# A helical minibinder against a hydrogenase maturation protease

An aspartate sits among the leucines, methionine and tyrosines of one face of the target, a hydrogenase maturation protease from Bacillota. A three-helix minibinder is modelled against this face. Structures and outcomes here are all computed, so experiments might show different effects on binding.

Target sequence: MKRIMVLGIGNLLMQDDGVGVHVIRMLEKLDLPPEVELVDGGTNSYDLLDFFSRADICIVVDAMQGGGVPGTIYRAPLEELGLTPDTNIVSLHEISFADAVYMLKLEGYDPQVIVYGVEPERVGLGIELTPCLARQVPRIVELIQQDIAEMLS

Starting binder: DDDDEDTEDGKKRKMKRIMLVFSVFMLIKFIFIFKKSKDKNLRLEAVAHIFQLIIRIPELIEELGLNEEQFKKVMKKRGEKFLDYKIKTLKKIQ

The aspartate is the target's D99. Swaps always name binder residues, and each round is built on, and compared with, the best design so far.

## The central helix and the L92 patch

Round 1 makes F22A and M26H. F22 lies against the target's L49, D99, A100 and M103, and M26 against its S96 and D99. Predicted binding is far weaker than for the starting design. No reliable bound arrangement emerges, perhaps because the middle of helix 1 loses so much nonpolar surface.

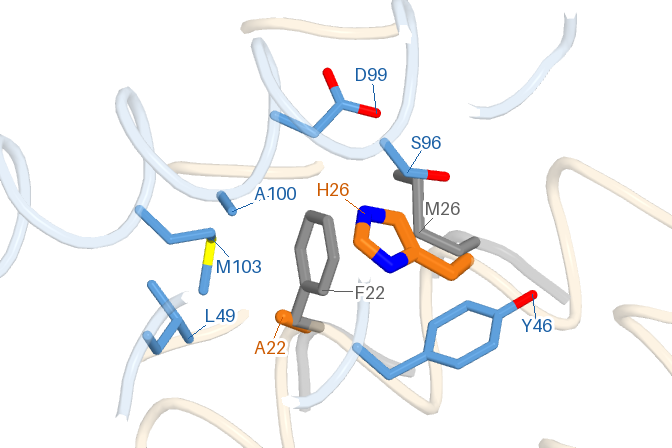
F22A and M26H near the target's L49, S96, D99 and M103, with old side chains gray, new ones orange and target residues blue. These views use one predicted model apiece and draw its polar contacts as dashes; the discussion ignores those that don't recur across predictions.

Round 2 makes L42F and H49F, both at helix 2 residues touching the target's L92. The pair does essentially nothing to predicted binding and is set aside. Both rings meet L92, and F49 also reaches the target's T43, S45 and H93, so extra contact need not bring a gain.

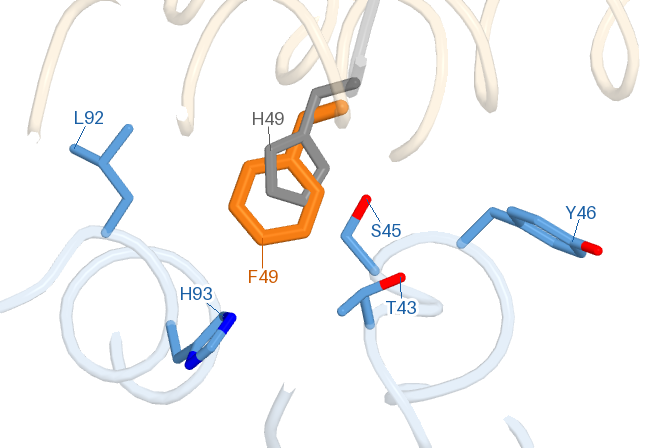
H49F beside the target's T43, S45, L92 and H93.

Round 3 makes V21I, next to the target's M103, and F22W, between its L49 and M103. Modelled engagement of the target wanes. I21 keeps its contact, while W22 hydrogen-bonds to the backbone of the target's S45 but leaves M103. The larger ring may fit this spot less well.

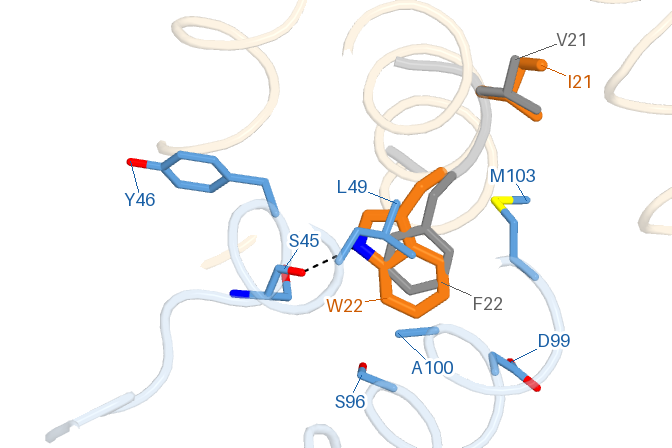
F22W and V21I with the target's S45, L49, D99 and M103.

## Helix 1 and the acidic residues

Round 4 makes M19K and K86Q. M19 rests on the target's L49, and K86 forms a salt bridge with its D99. The predicted change in binding is a large increase, and both swaps are carried forward.

K19 still touches L49 and adds salt bridges to the target's D47 and D50. Lysine plausibly suits this spot because its chain covers the leucine while its charged tip reaches the acids. Q86 hydrogen-bonds to D99, as the binder's Y85 now does too. The two swaps' shares of the gain are unknown.

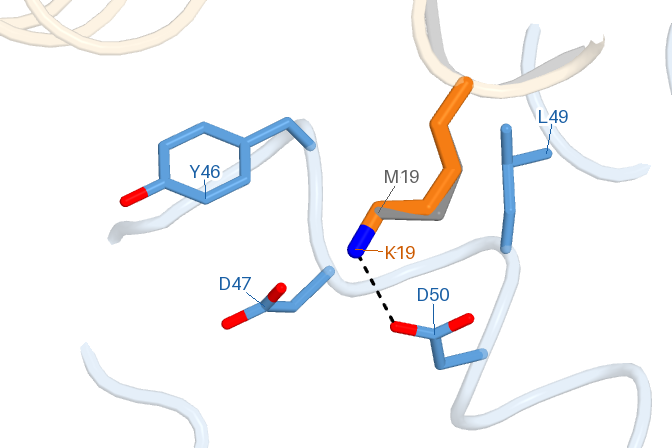
M19K beside the target's D47, L49 and D50.

Round 5 makes I18H and F30H. I18 touches the target's M103 and E107, and F30 its L92. Against the best design so far, predicted binding is far weaker. H18 loses M103, and H30 leaves L92, as do the binder's I33 and E45. Polar rings seem to be poor cover for these greasy side chains.

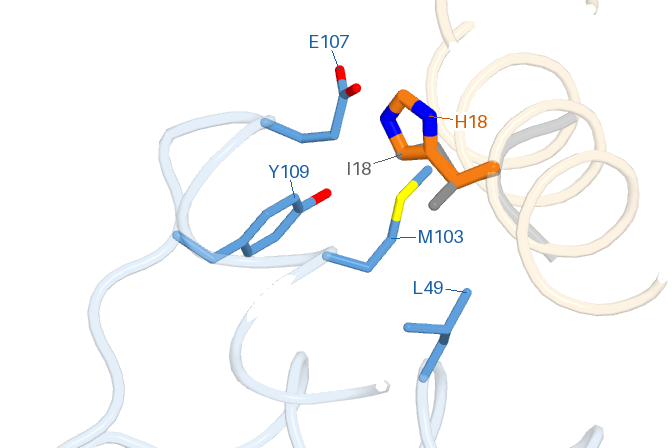
I18H near the target's M103 and E107.

Round 6 makes K19Y, F30S and E45V. K19 pairs with the target's D47 and D50, F30 touches its L92, and E45 hydrogen-bonds to its backbone at L92 and H93. Together they sharply reduce predicted binding. Y19 stays on L49 and D50 without the salt bridges, S30 leaves L92, and V45 has no lasting contact. Any of these losses could contribute.

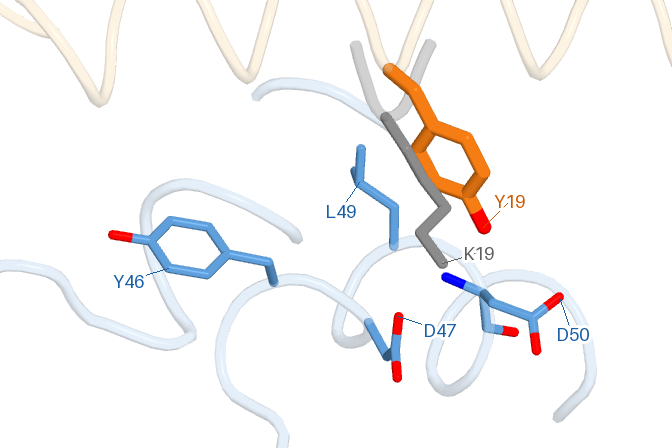
K19Y with the target's D47, L49 and D50.

Round 7 makes M26L and E45R. M26 lies on the target's S96 and D99, and E45 against its S91 to H93 stretch. Modelled engagement weakens. L26 loses D99, while R45 finds a salt bridge to the target's D17 but gives up the backbone hydrogen bonds, apparently a poor exchange.

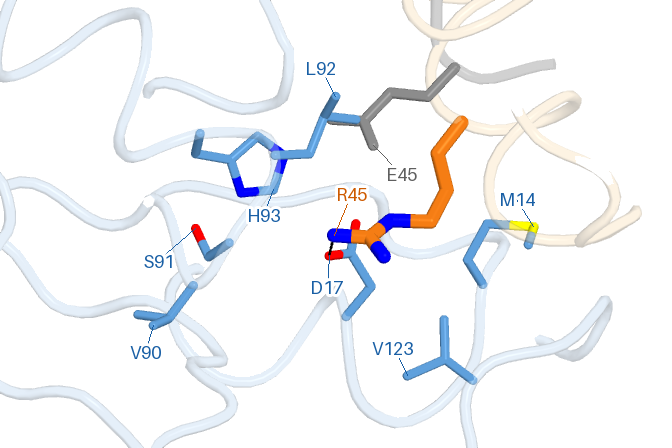
E45R among the target's D17, L92, H93 and V123.

## The flanks around M103 and L106

Round 8 makes L53P and F82L. L53 touches the target's Y46, and F82 its Y102, M103 and L106. A large decrease in binding is predicted. L82 keeps the same partners, but P53 loses Y46. Proline lacks a backbone NH and may distort helix 2, though the smaller leucine could also cost something.

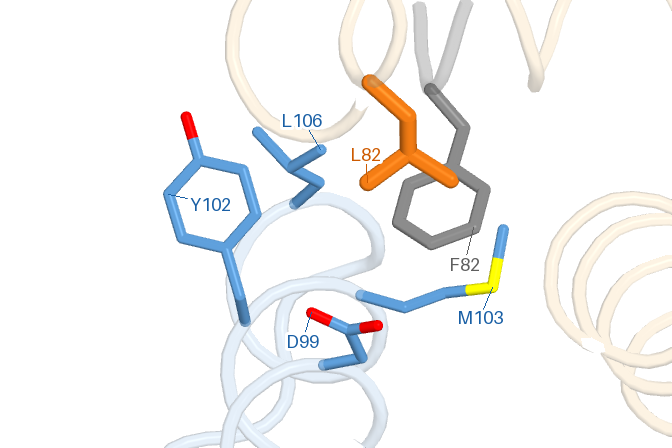
F82L against the target's Y102, M103 and L106.

Round 9 makes M15N and I18Y, at residues touching the target's Y109 and its M103 and E107, respectively. The variant is computed to bind far more weakly. N15 trades Y109 for a hydrogen bond to the target's D50, Y18 bonds to its backbone at M103 and L104, and the binder's K19 loses L49. The new bonds may not repay the disturbed nonpolar packing.

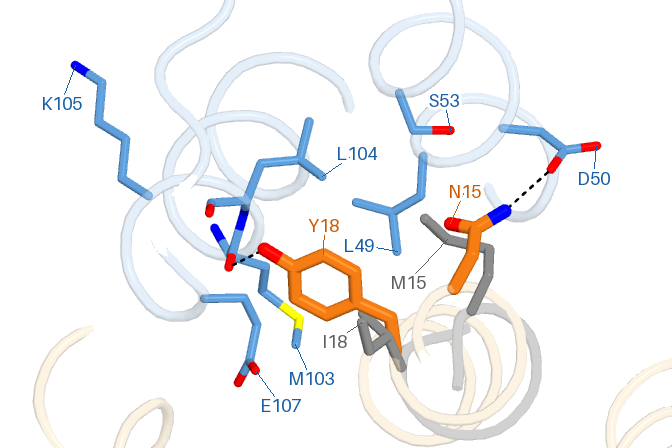
I18Y and M15N near the target's L49, D50, M103 and L104.

Round 10 makes A46L and K81W. A46 grazes the target's L92, and K81 lies on its L106. The pair lowers predicted binding. The binder's L46 now rests on L92 and W81 keeps L106, but the binder's I33 comes off L92. Crowding is possible, though the contacts give no clear explanation.

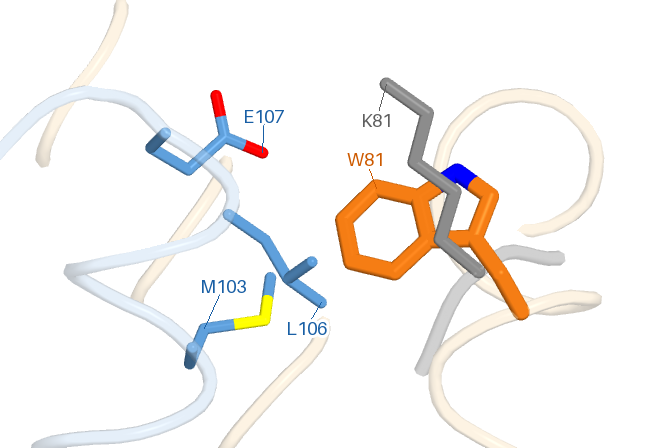
K81W beside the target's L106 and E107.

## The surroundings of D99

Round 11 makes M26K and L53K. M26 covers the target's S96 and D99, and L53 its Y46. Modelled engagement declines. K26 gains a hydrogen bond to S96 and a salt bridge to D99, while K53 only brushes Y46. Lost packing, or the cost of burying a charge near the binder's K29, may outweigh those bonds.

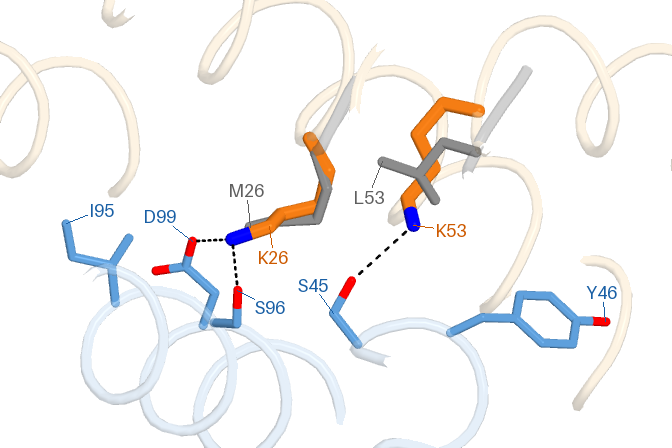
M26K and L53K with the target's Y46, S96 and D99.

Round 12 makes K29E and E45W. K29 pairs with the target's D99, and E45 bonds to its backbone at L92 and H93. The predicted change is a decrease in binding. E29 puts a negative charge beside D99, and W45 touches L92 and H93 without the hydrogen bonds. Both changes look unfavorable.

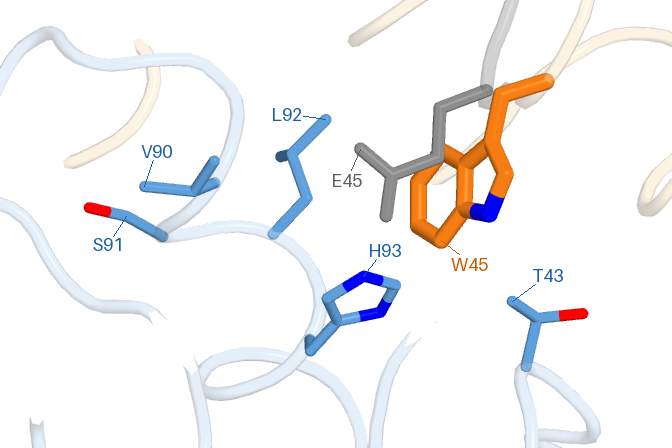
E45W near the target's S91, L92 and H93.

Round 13 makes M26F and K81H, at residues resting on the target's S96 and D99 and its L106, respectively. Predicted binding is far weaker than for the best design so far. Both keep their partners and F26 adds the target's S45, while the binder's H49 leaves L92. These small shifts do not explain so large a drop.

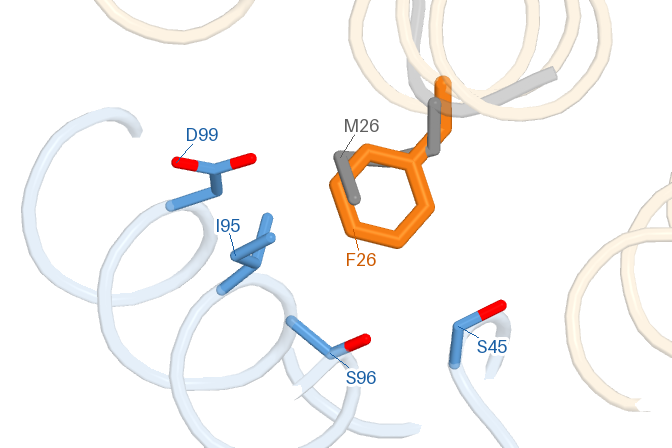
M26F beside the target's S45, S96 and D99.

Round 14 makes Y85F and I93M. Y85 hydrogen-bonds to the target's D99 and touches its Y102, and I93 meets its I89. The swaps reduce expected binding. F85 keeps only Y102, and M93 leaves I89 to skim the target's P85. This suggests the tyrosine hydroxyl is useful, though its effect is not isolated.

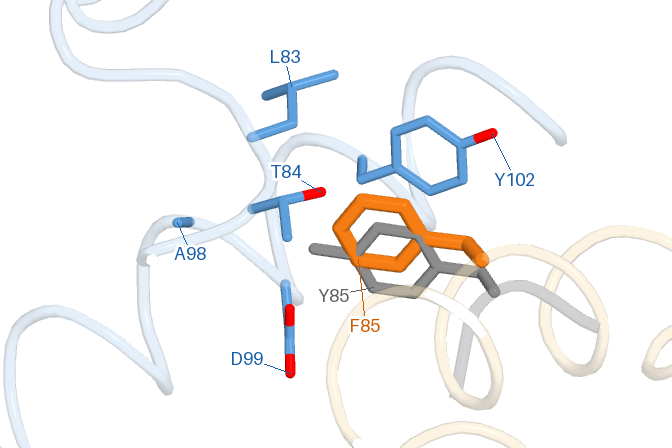
Y85F with the target's D99 and Y102.

## The Y46 loop and neighboring contacts

Round 15 makes K19M, K29R and R78M. The old residues form salt bridges with the target's D47 and D50, its D99 and its E107, respectively. Modelled engagement falls off. R29 keeps its bridge, but both methionines offer only nonpolar contact, so lost charge pairing is the likely cause.

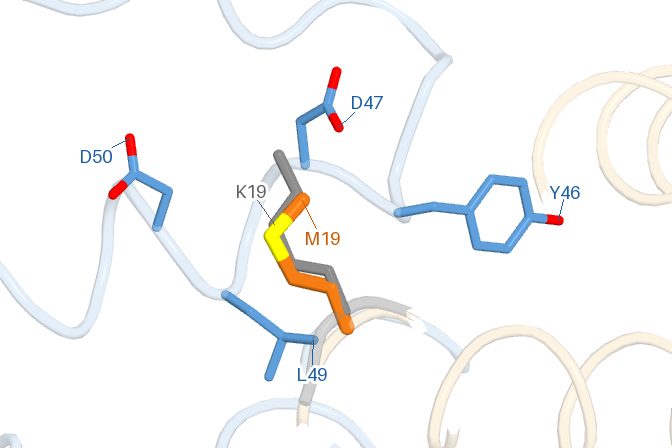
K19M beside the target's D47, L49 and D50.

Round 16 makes F22N, E45D and A46D. F22 spans the target's L49, D99, A100 and M103, E45 bonds to its backbone at L92 and H93, and A46 grazes L92. The prediction is a large decrease in binding. N22 retains only L49, D45 bonds to H93 but sits near the target's like-charged D17, and D46 lies against nonpolar L92. Lost packing and awkward charges probably combine.

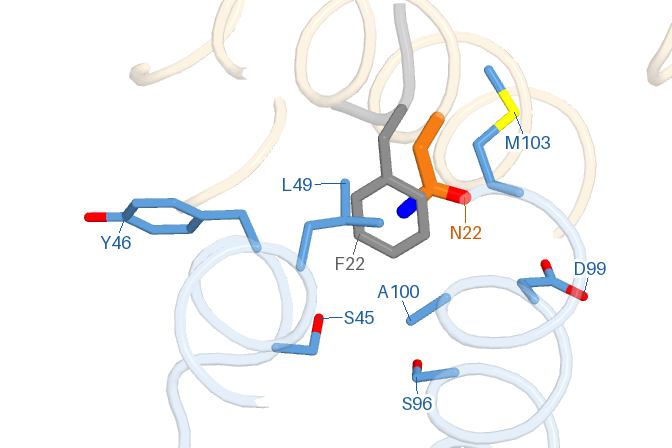
F22N among the target's L49, D99, A100 and M103.

Round 17 makes S23N, S37K and K72I. S23 just reaches the target's Y46, while S37 and K72 have no lasting target contact. Predicted binding is stronger than for the best design so far, and all three swaps are kept. N23 lies against Y46 and hydrogen-bonds to its backbone, K37 brushes the target's D86 and T87, and I72 stays clear of the target. N23 offers the most visible explanation, but it is never tried alone.

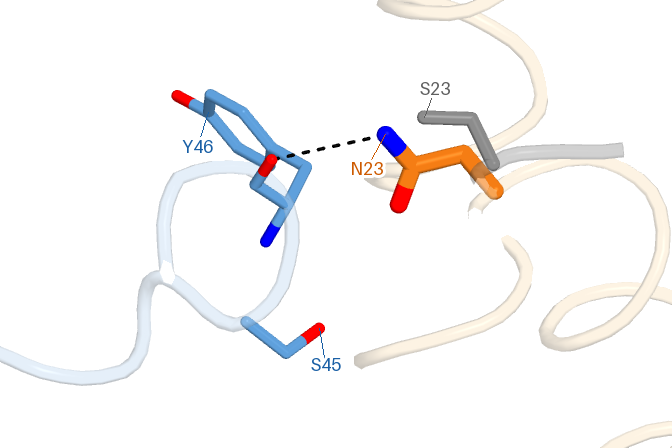
S23N next to the target's S45 and Y46.

## The whole interface

The best design overall carries M19K, S23N, S37K, K72I and K86Q. Its interface is modelled with confidence, and it is predicted to bind far better than the starting design.

Final binder: DDDDEDTEDGKKRKMKRIKLVFNVFMLIKFIFIFKKKKDKNLRLEAVAHIFQLIIRIPELIEELGLNEEQFIKVMKKRGEKFLDYQIKTLKKIQ

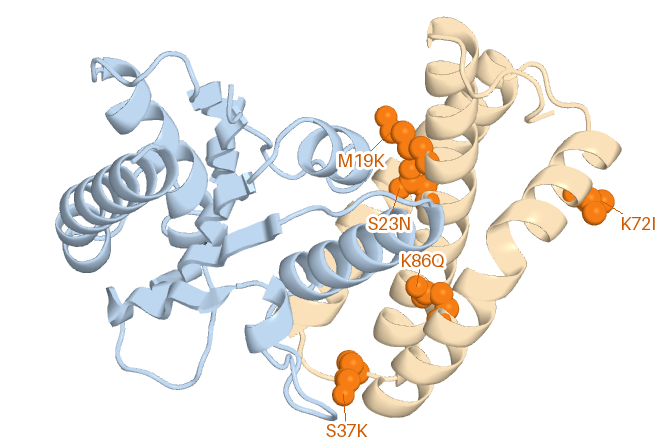
The final complex, with the target pale blue, the binder pale orange and side chains that differ from the start as orange spheres.

Because every round combines swaps, preferences at single positions are inferences. The predictions favor a nonpolar core along helix 1: M15 on the target's Y109, I18 and V21 on its M103, F22 between its L49 and M103, and flexible M26 over its S96 and D99. The binder's F30, I33 and L42 cover the target's L92, and its F82 covers Y102, M103 and L106. Phenylalanines at binder positions 42 and 49 are tolerated together.

Around that core, the predictions favor polar groups with matched partners. The binder's K19 meets the target's D47 and D50, R78 meets its E107, and K29, Y85 and Q86 surround its D99. The binder's N23 and E45 reach the target's backbone at Y46 and L92.

The models discourage acids near the target's D99 or D17, proline within helix 2, and polar replacements at binder positions 15, 18 and 30. Every variant that replaces F22, M26 or E45 is predicted to bind less well, even when it adds hydrogen bonds or salt bridges.